# Mutating a minibinder against an Actinomyces radicidentis NAD(P)-binding domain-containing protein

Target sequence: MKLVVIGATGATGRRVVTQALERGDEVTAYVRSLYKMEDLVGTEGLRVIPGVAEDAERMTTTMEGADAVVVALGPAQTPATFLRCDLMQHALPAIRTAMVRAGVRRLVVLSAWGVGETARAASLPLRIGFATLMRAVYTDHEAAEAPLRAADDVDLTTVHPVMLTDDAEEAPVEVVPFEELAPITRPEQVSRGAVATALLDAAHDPRTIGQRLVVHPAR

Starting binder, 89 residues: DDDDDEEEEKELQKEFRKVNEEFLRKLEESGDFSVKFMKKFGYLFRQIVEAFDDNDPEGVRKLLKQLRKFIDDGGDDDDDDIEKIFEID

The site on this NAD(P)-binding domain-containing protein combines a largely nonpolar helical surface (target P79, F82, L83 and the stretch from L124 to R135) with a loop carrying T185, R186 and P187. The binder meets it with helices 1 and 2. All structures and binding effects described here are computed, and none is measured. Each mutant is made from, and compared with, the reference: the best design so far, initially the starting binder.

## 1. N20H and F23M

The N20H/F23M mutant is predicted to bind much more weakly. In helix 1, binder N20 hydrogen-bonds to target T132, and both N20 and F23 lie against L133. The mutant adopts a different pose, with H20 grazing target Q77 and M23 making no lasting contact. Either mutation could be responsible.

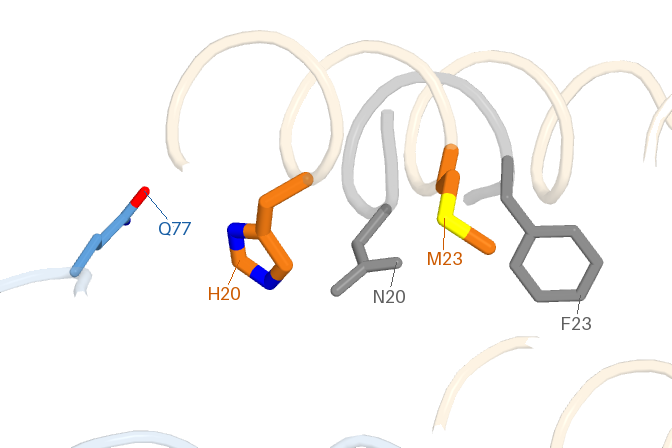
N20H and F23M near target Q77, with the old binder laid onto the new pose; old side chains are gray, new ones orange and target residues blue. In every panel, a dashed line is a polar contact in that particular model; only those that persist from model to model count as bonds in the text.

## 2. F16W, F41A and E50L

Weaker binding is predicted for F16W with F41A and E50L. The pose shifts: binder position 16 leaves target P125 and I128 for T78, P79 and F82, while position 50 trades a salt bridge with R186 for contact with L83. A41 only brushes L133, which F41 covers. The new contacts apparently fail to replace the original fit.

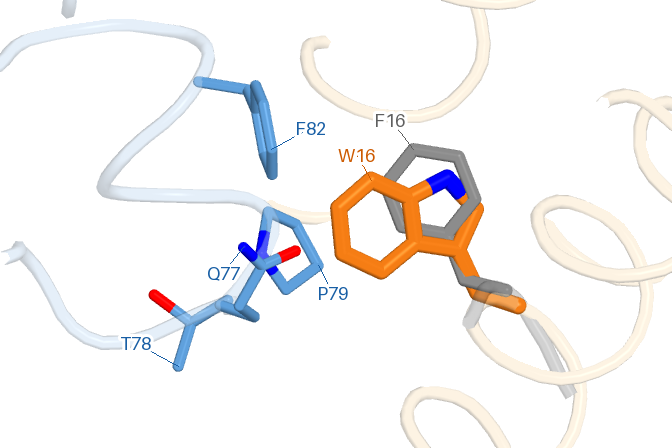
F16W with target Q77, T78, P79 and F82, the old binder laid onto the new pose.

## 3. G42M

G42M is predicted to bind more tightly and becomes the reference. The glycine in binder helix 2 has no persistent target contact, whereas methionine reaches lightly to target L133 and M163. Added nonpolar surface may help, as may replacing a flexible glycine with a residue that favors helices.

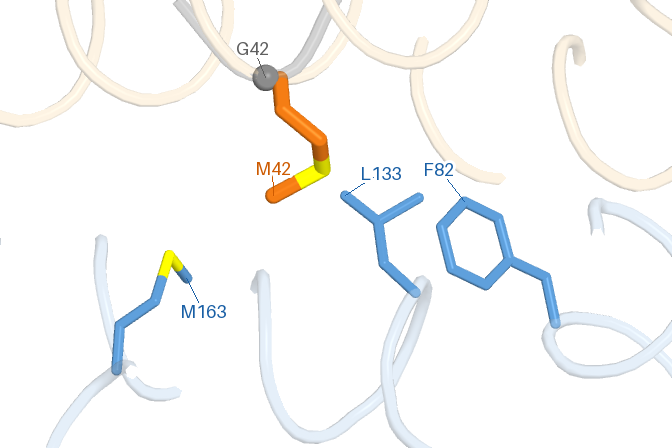
G42M with target F82, L133 and M163.

## 4. Q13E and N20D

Combining Q13E and N20D gives much weaker predicted binding, and the mutant cannot be placed reliably. In the reference, binder Q13 rests on target L124 and I128, and N20 bonds to T132. Both mutations put negative charge beside nonpolar surface, where shedding water is probably costly.

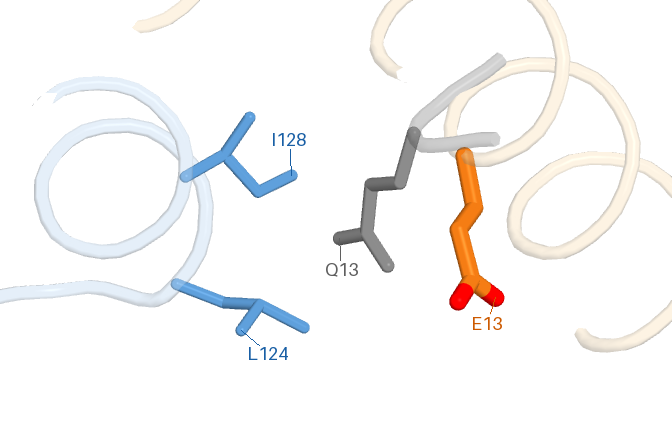
Q13E with target L124 and I128, the mutant laid onto the earlier pose.

## 5. M38L

With M38L, the binder is predicted to bind more weakly. Its helix 2 methionine spans target P79 and F82, while leucine retains only F82. The shorter, branched side chain may fit less well in this background.

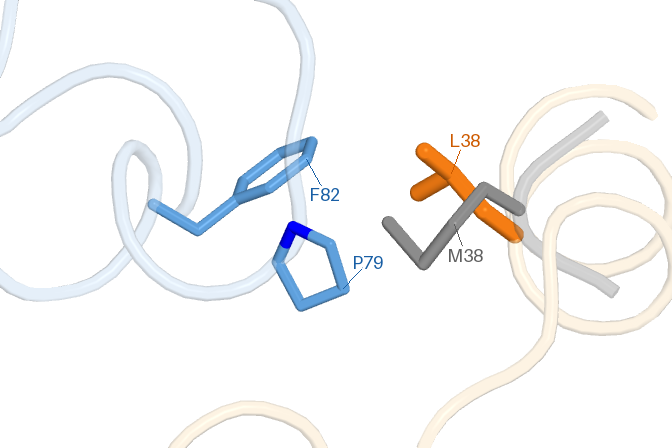
M38L with target P79 and F82.

## 6. E50N and F70L

E50N and F70L together yield tighter predicted binding, and both are carried forward. Binder E50 lies against target R186 and P187; N50 gives up P187 but hydrogen-bonds to R186, so a neutral amide can engage this arginine. Position 70, in helix 3, stays clear of the target. The new bond is a plausible cause, although neither mutation is tested alone.

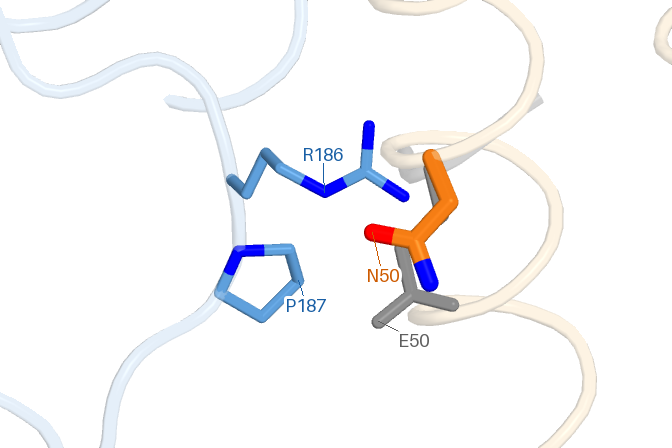
E50N with target R186 and P187.

## 7. F52W

F52W is predicted to bind far more weakly. Both rings at this helix 2 position contact target P125, but binder L24 loses its contact with T132. The larger indole may disturb how the binder's helices sit on the site.

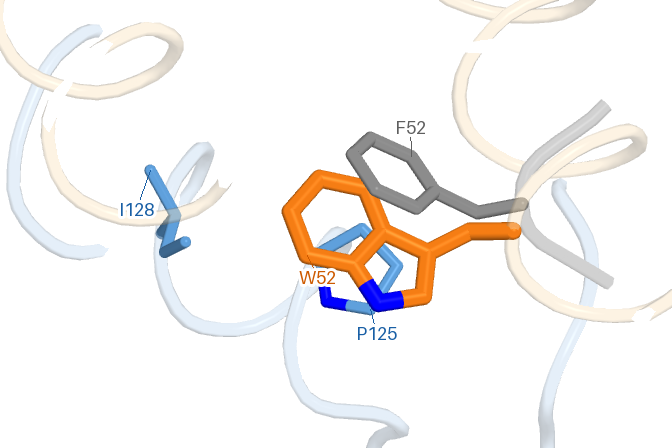
F52W with target P125 and I128.

## 8. F33Y and V49F

Predicted binding falls sharply with F33Y and V49F. Binder loop position 33 still skims target P79, and F49 meets P125, L126 and P187 just as valine does. Binder L24 and M38 even gain contact with L133 and P79, respectively. The contacts do not explain the loss, though crowding at position 49 is possible.

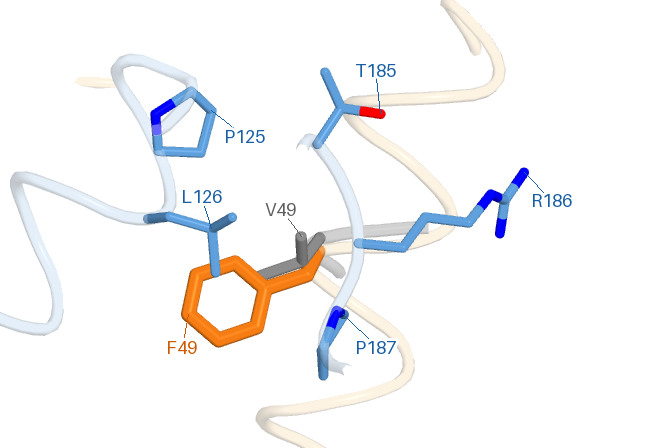
V49F with target P125, L126, T185, R186 and P187.

## 9. N20T, E21S and F41V

The mutant carrying N20T, E21S and F41V is predicted to bind much more weakly. Binder T20 preserves the hydrogen bond to target T132, but positions 20 and 41 both lose L133, and S21 lacks the glutamate's slight contact with R135. Binder M38 gains P79 and M42 gains F82, without compensating. Uncovering L133 is a likely cost.

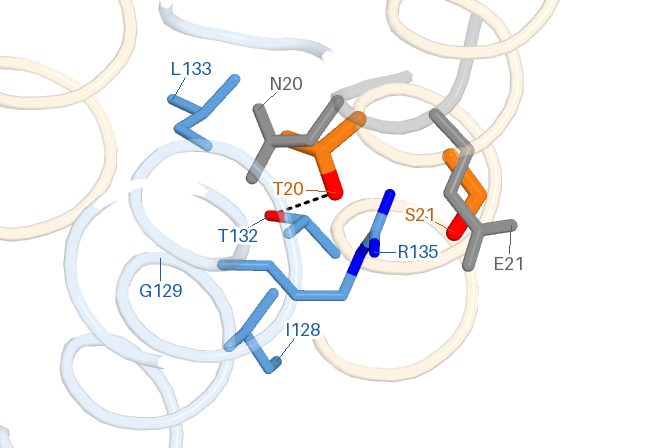
N20T and E21S with target I128, G129, T132, L133 and R135.

## 10. R17N, F41H and D54N

R17N, F41H and D54N leave the binder predicted to bind far more weakly, with no dependable pose. Replacing binder R17 removes a like charge near target R135, which could help. However, F41H makes a partner of L133 more polar, and D54N removes the charge that pairs with R186. Their separate effects are unresolved.

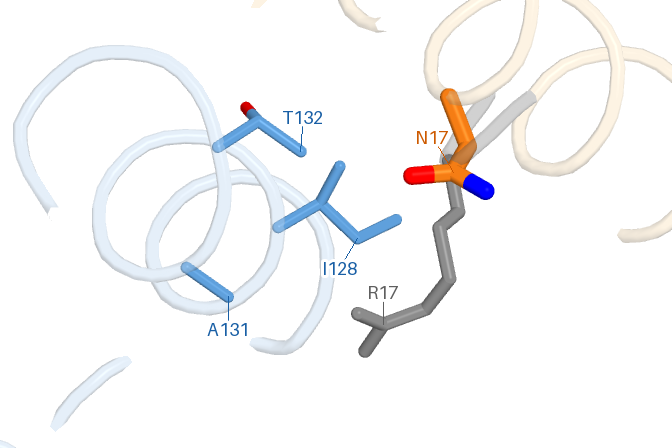
R17N with target I128, A131 and T132.

## 11. E28L

Much weaker binding is predicted for E28L, and its placement is uncertain. Binder E28, in helix 1, leans on target L83, so leucine might seem a natural match. That contact does not account for the result. The position may need a long side chain with a water-facing polar tip.

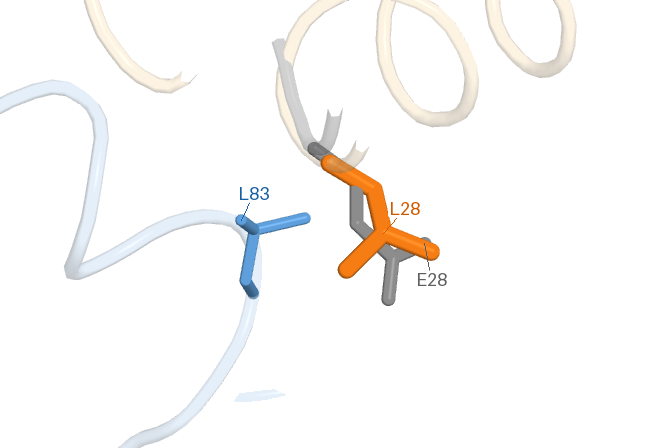
E28L with target L83.

## 12. L24H

L24H is predicted to bind much more weakly. Binder L24 sits against target L83 and T132, whereas histidine turns to hydrogen-bond with R135. Binder M42 gains contact with L133, but the bond from N20 to T132 disappears. The new polar interaction seems a poor exchange for leucine's fit and that bond.

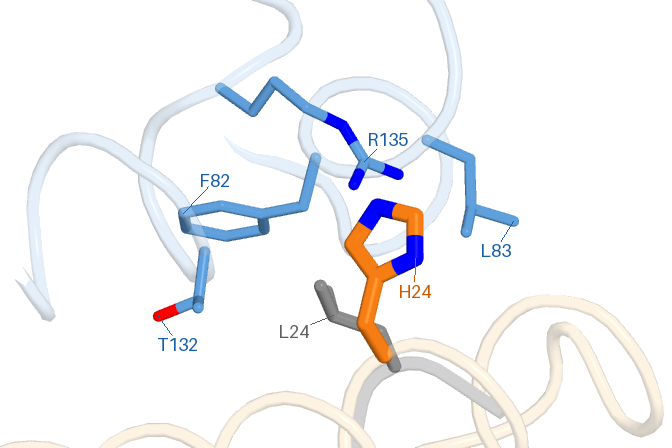
L24H with target F82, L83, T132 and R135.

## 13. Q13L, R46N and D53A

The Q13L/R46N/D53A mutant is predicted to bind more tightly and becomes the reference. Binder L13 keeps target L124 and I128 and adds P125, a nonpolar patch well suited to leucine. N46 retains P187. A53 stays against T185 and R186 but gives up the aspartate's hydrogen bond and salt bridge, and binder N50 lies less closely against R186. Better coverage at position 13 may outweigh these losses, though no single mutation can be credited.

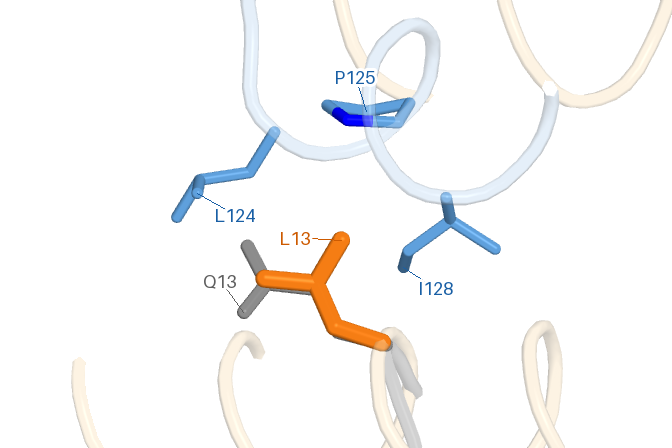
Q13L with target L124, P125 and I128.

## 14. G31P and I82V

G31P with I82V leaves predicted binding about the same, so the reference stands. In a binder loop, P31 gains a glancing contact with target P79, and binder R17 now meets I128. Binder position 82, in helix 4, has no sustained target contact with either side chain. These changes appear peripheral.

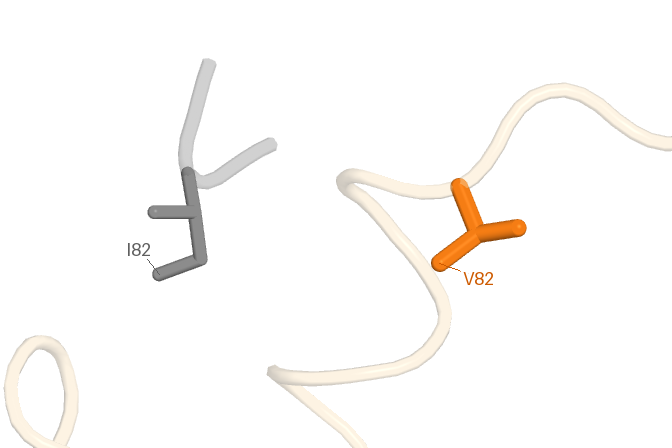
I82V, with the old binder laid onto the new pose and no target residue close enough to draw.

## 15. E21F, I85V and D89A

Little change in binding is predicted for E21F, I85V and D89A, which are not retained. Binder F21 settles against target T132, where glutamate only grazes T132 and R135, and binder R17 again gains I128. Positions 85, in helix 4, and 89, at the chain end, remain off the interface.

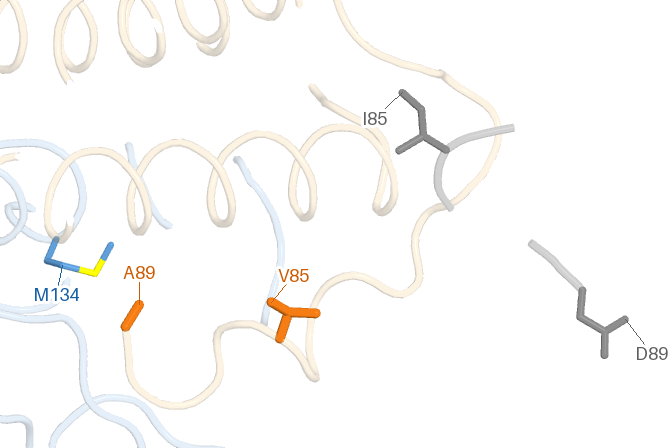
D89A and I85V with target M134, the old binder laid onto the new pose.

## 16. E21F

E21F alone is predicted to bind about as tightly as the reference, which is kept. The ring again meets target T132. Binder R17, I82 and F86 also gain contact with target I128, P79 and F82, respectively. Additional contacts thus need not improve predicted affinity.

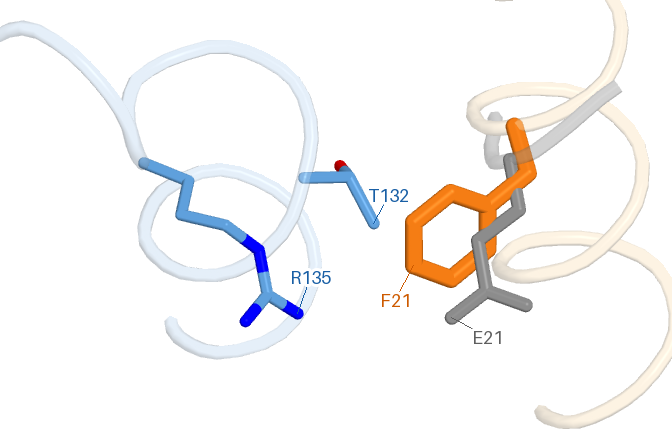
E21F with target T132 and R135.

## 17. E28K, F33V and M38L

Predicted binding is essentially unchanged by E28K, F33V and M38L, and none is adopted. Binder K28 keeps contact with target L83, consistent with a long, polar-tipped side chain of either charge fitting here. V33 and L38 lose touch with P79 and F82, respectively. The cost of M38L seen in mutant 5 may therefore depend on background or be offset by the other mutations.

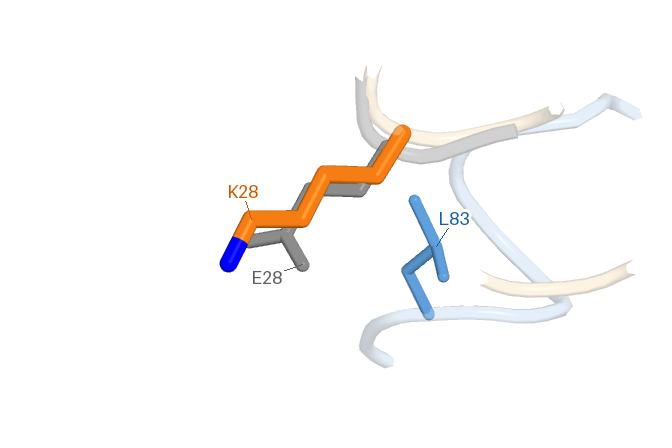
E28K with target L83.

## The resulting design

The best design is mutant 13: DDDDDEEEEKELLKEFRKVNEEFLRKLEESGDFSVKFMKKFMYLFNQIVNAFADNDPEGVRKLLKQLRKLIDDGGDDDDDDIEKIFEID

It carries Q13L, G42M, R46N, E50N, D53A and F70L. It is predicted to bind much more tightly than the starting binder, and its interface is modelled with confidence.

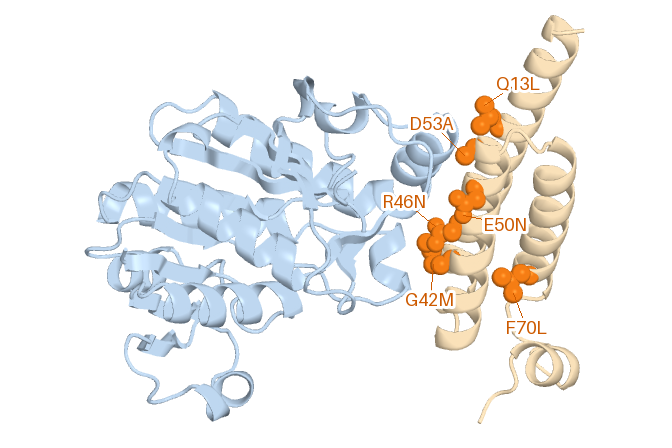
The final complex, with the target pale blue, the binder pale orange and side chains that differ from the start as orange spheres.

## What the target wants from a binder

The predictions favor nonpolar coverage of the target's helical surface. Binder L13, F16, V49 and F52 surround target P125; F23, F41 and F45 cover L133; and L24, L27 and M38 meet F82, with L24 and L27 also reaching L83. Methionine is preferred to glycine at binder position 42.

The favored polar contacts are hydrogen bonds from binder N20 to target T132 and from N50 to R186, plus the salt bridge from D54 to R186. Binder positions 46 and 53 accept asparagine and alanine, and position 28 appears to suit a long, charged side chain.

The predictions argue against tryptophan at binder position 52, histidine at 24 and leucine at 28. Replacing N20 or F41, or enlarging F16 or V49, also looks risky, although that evidence comes only from combined mutations.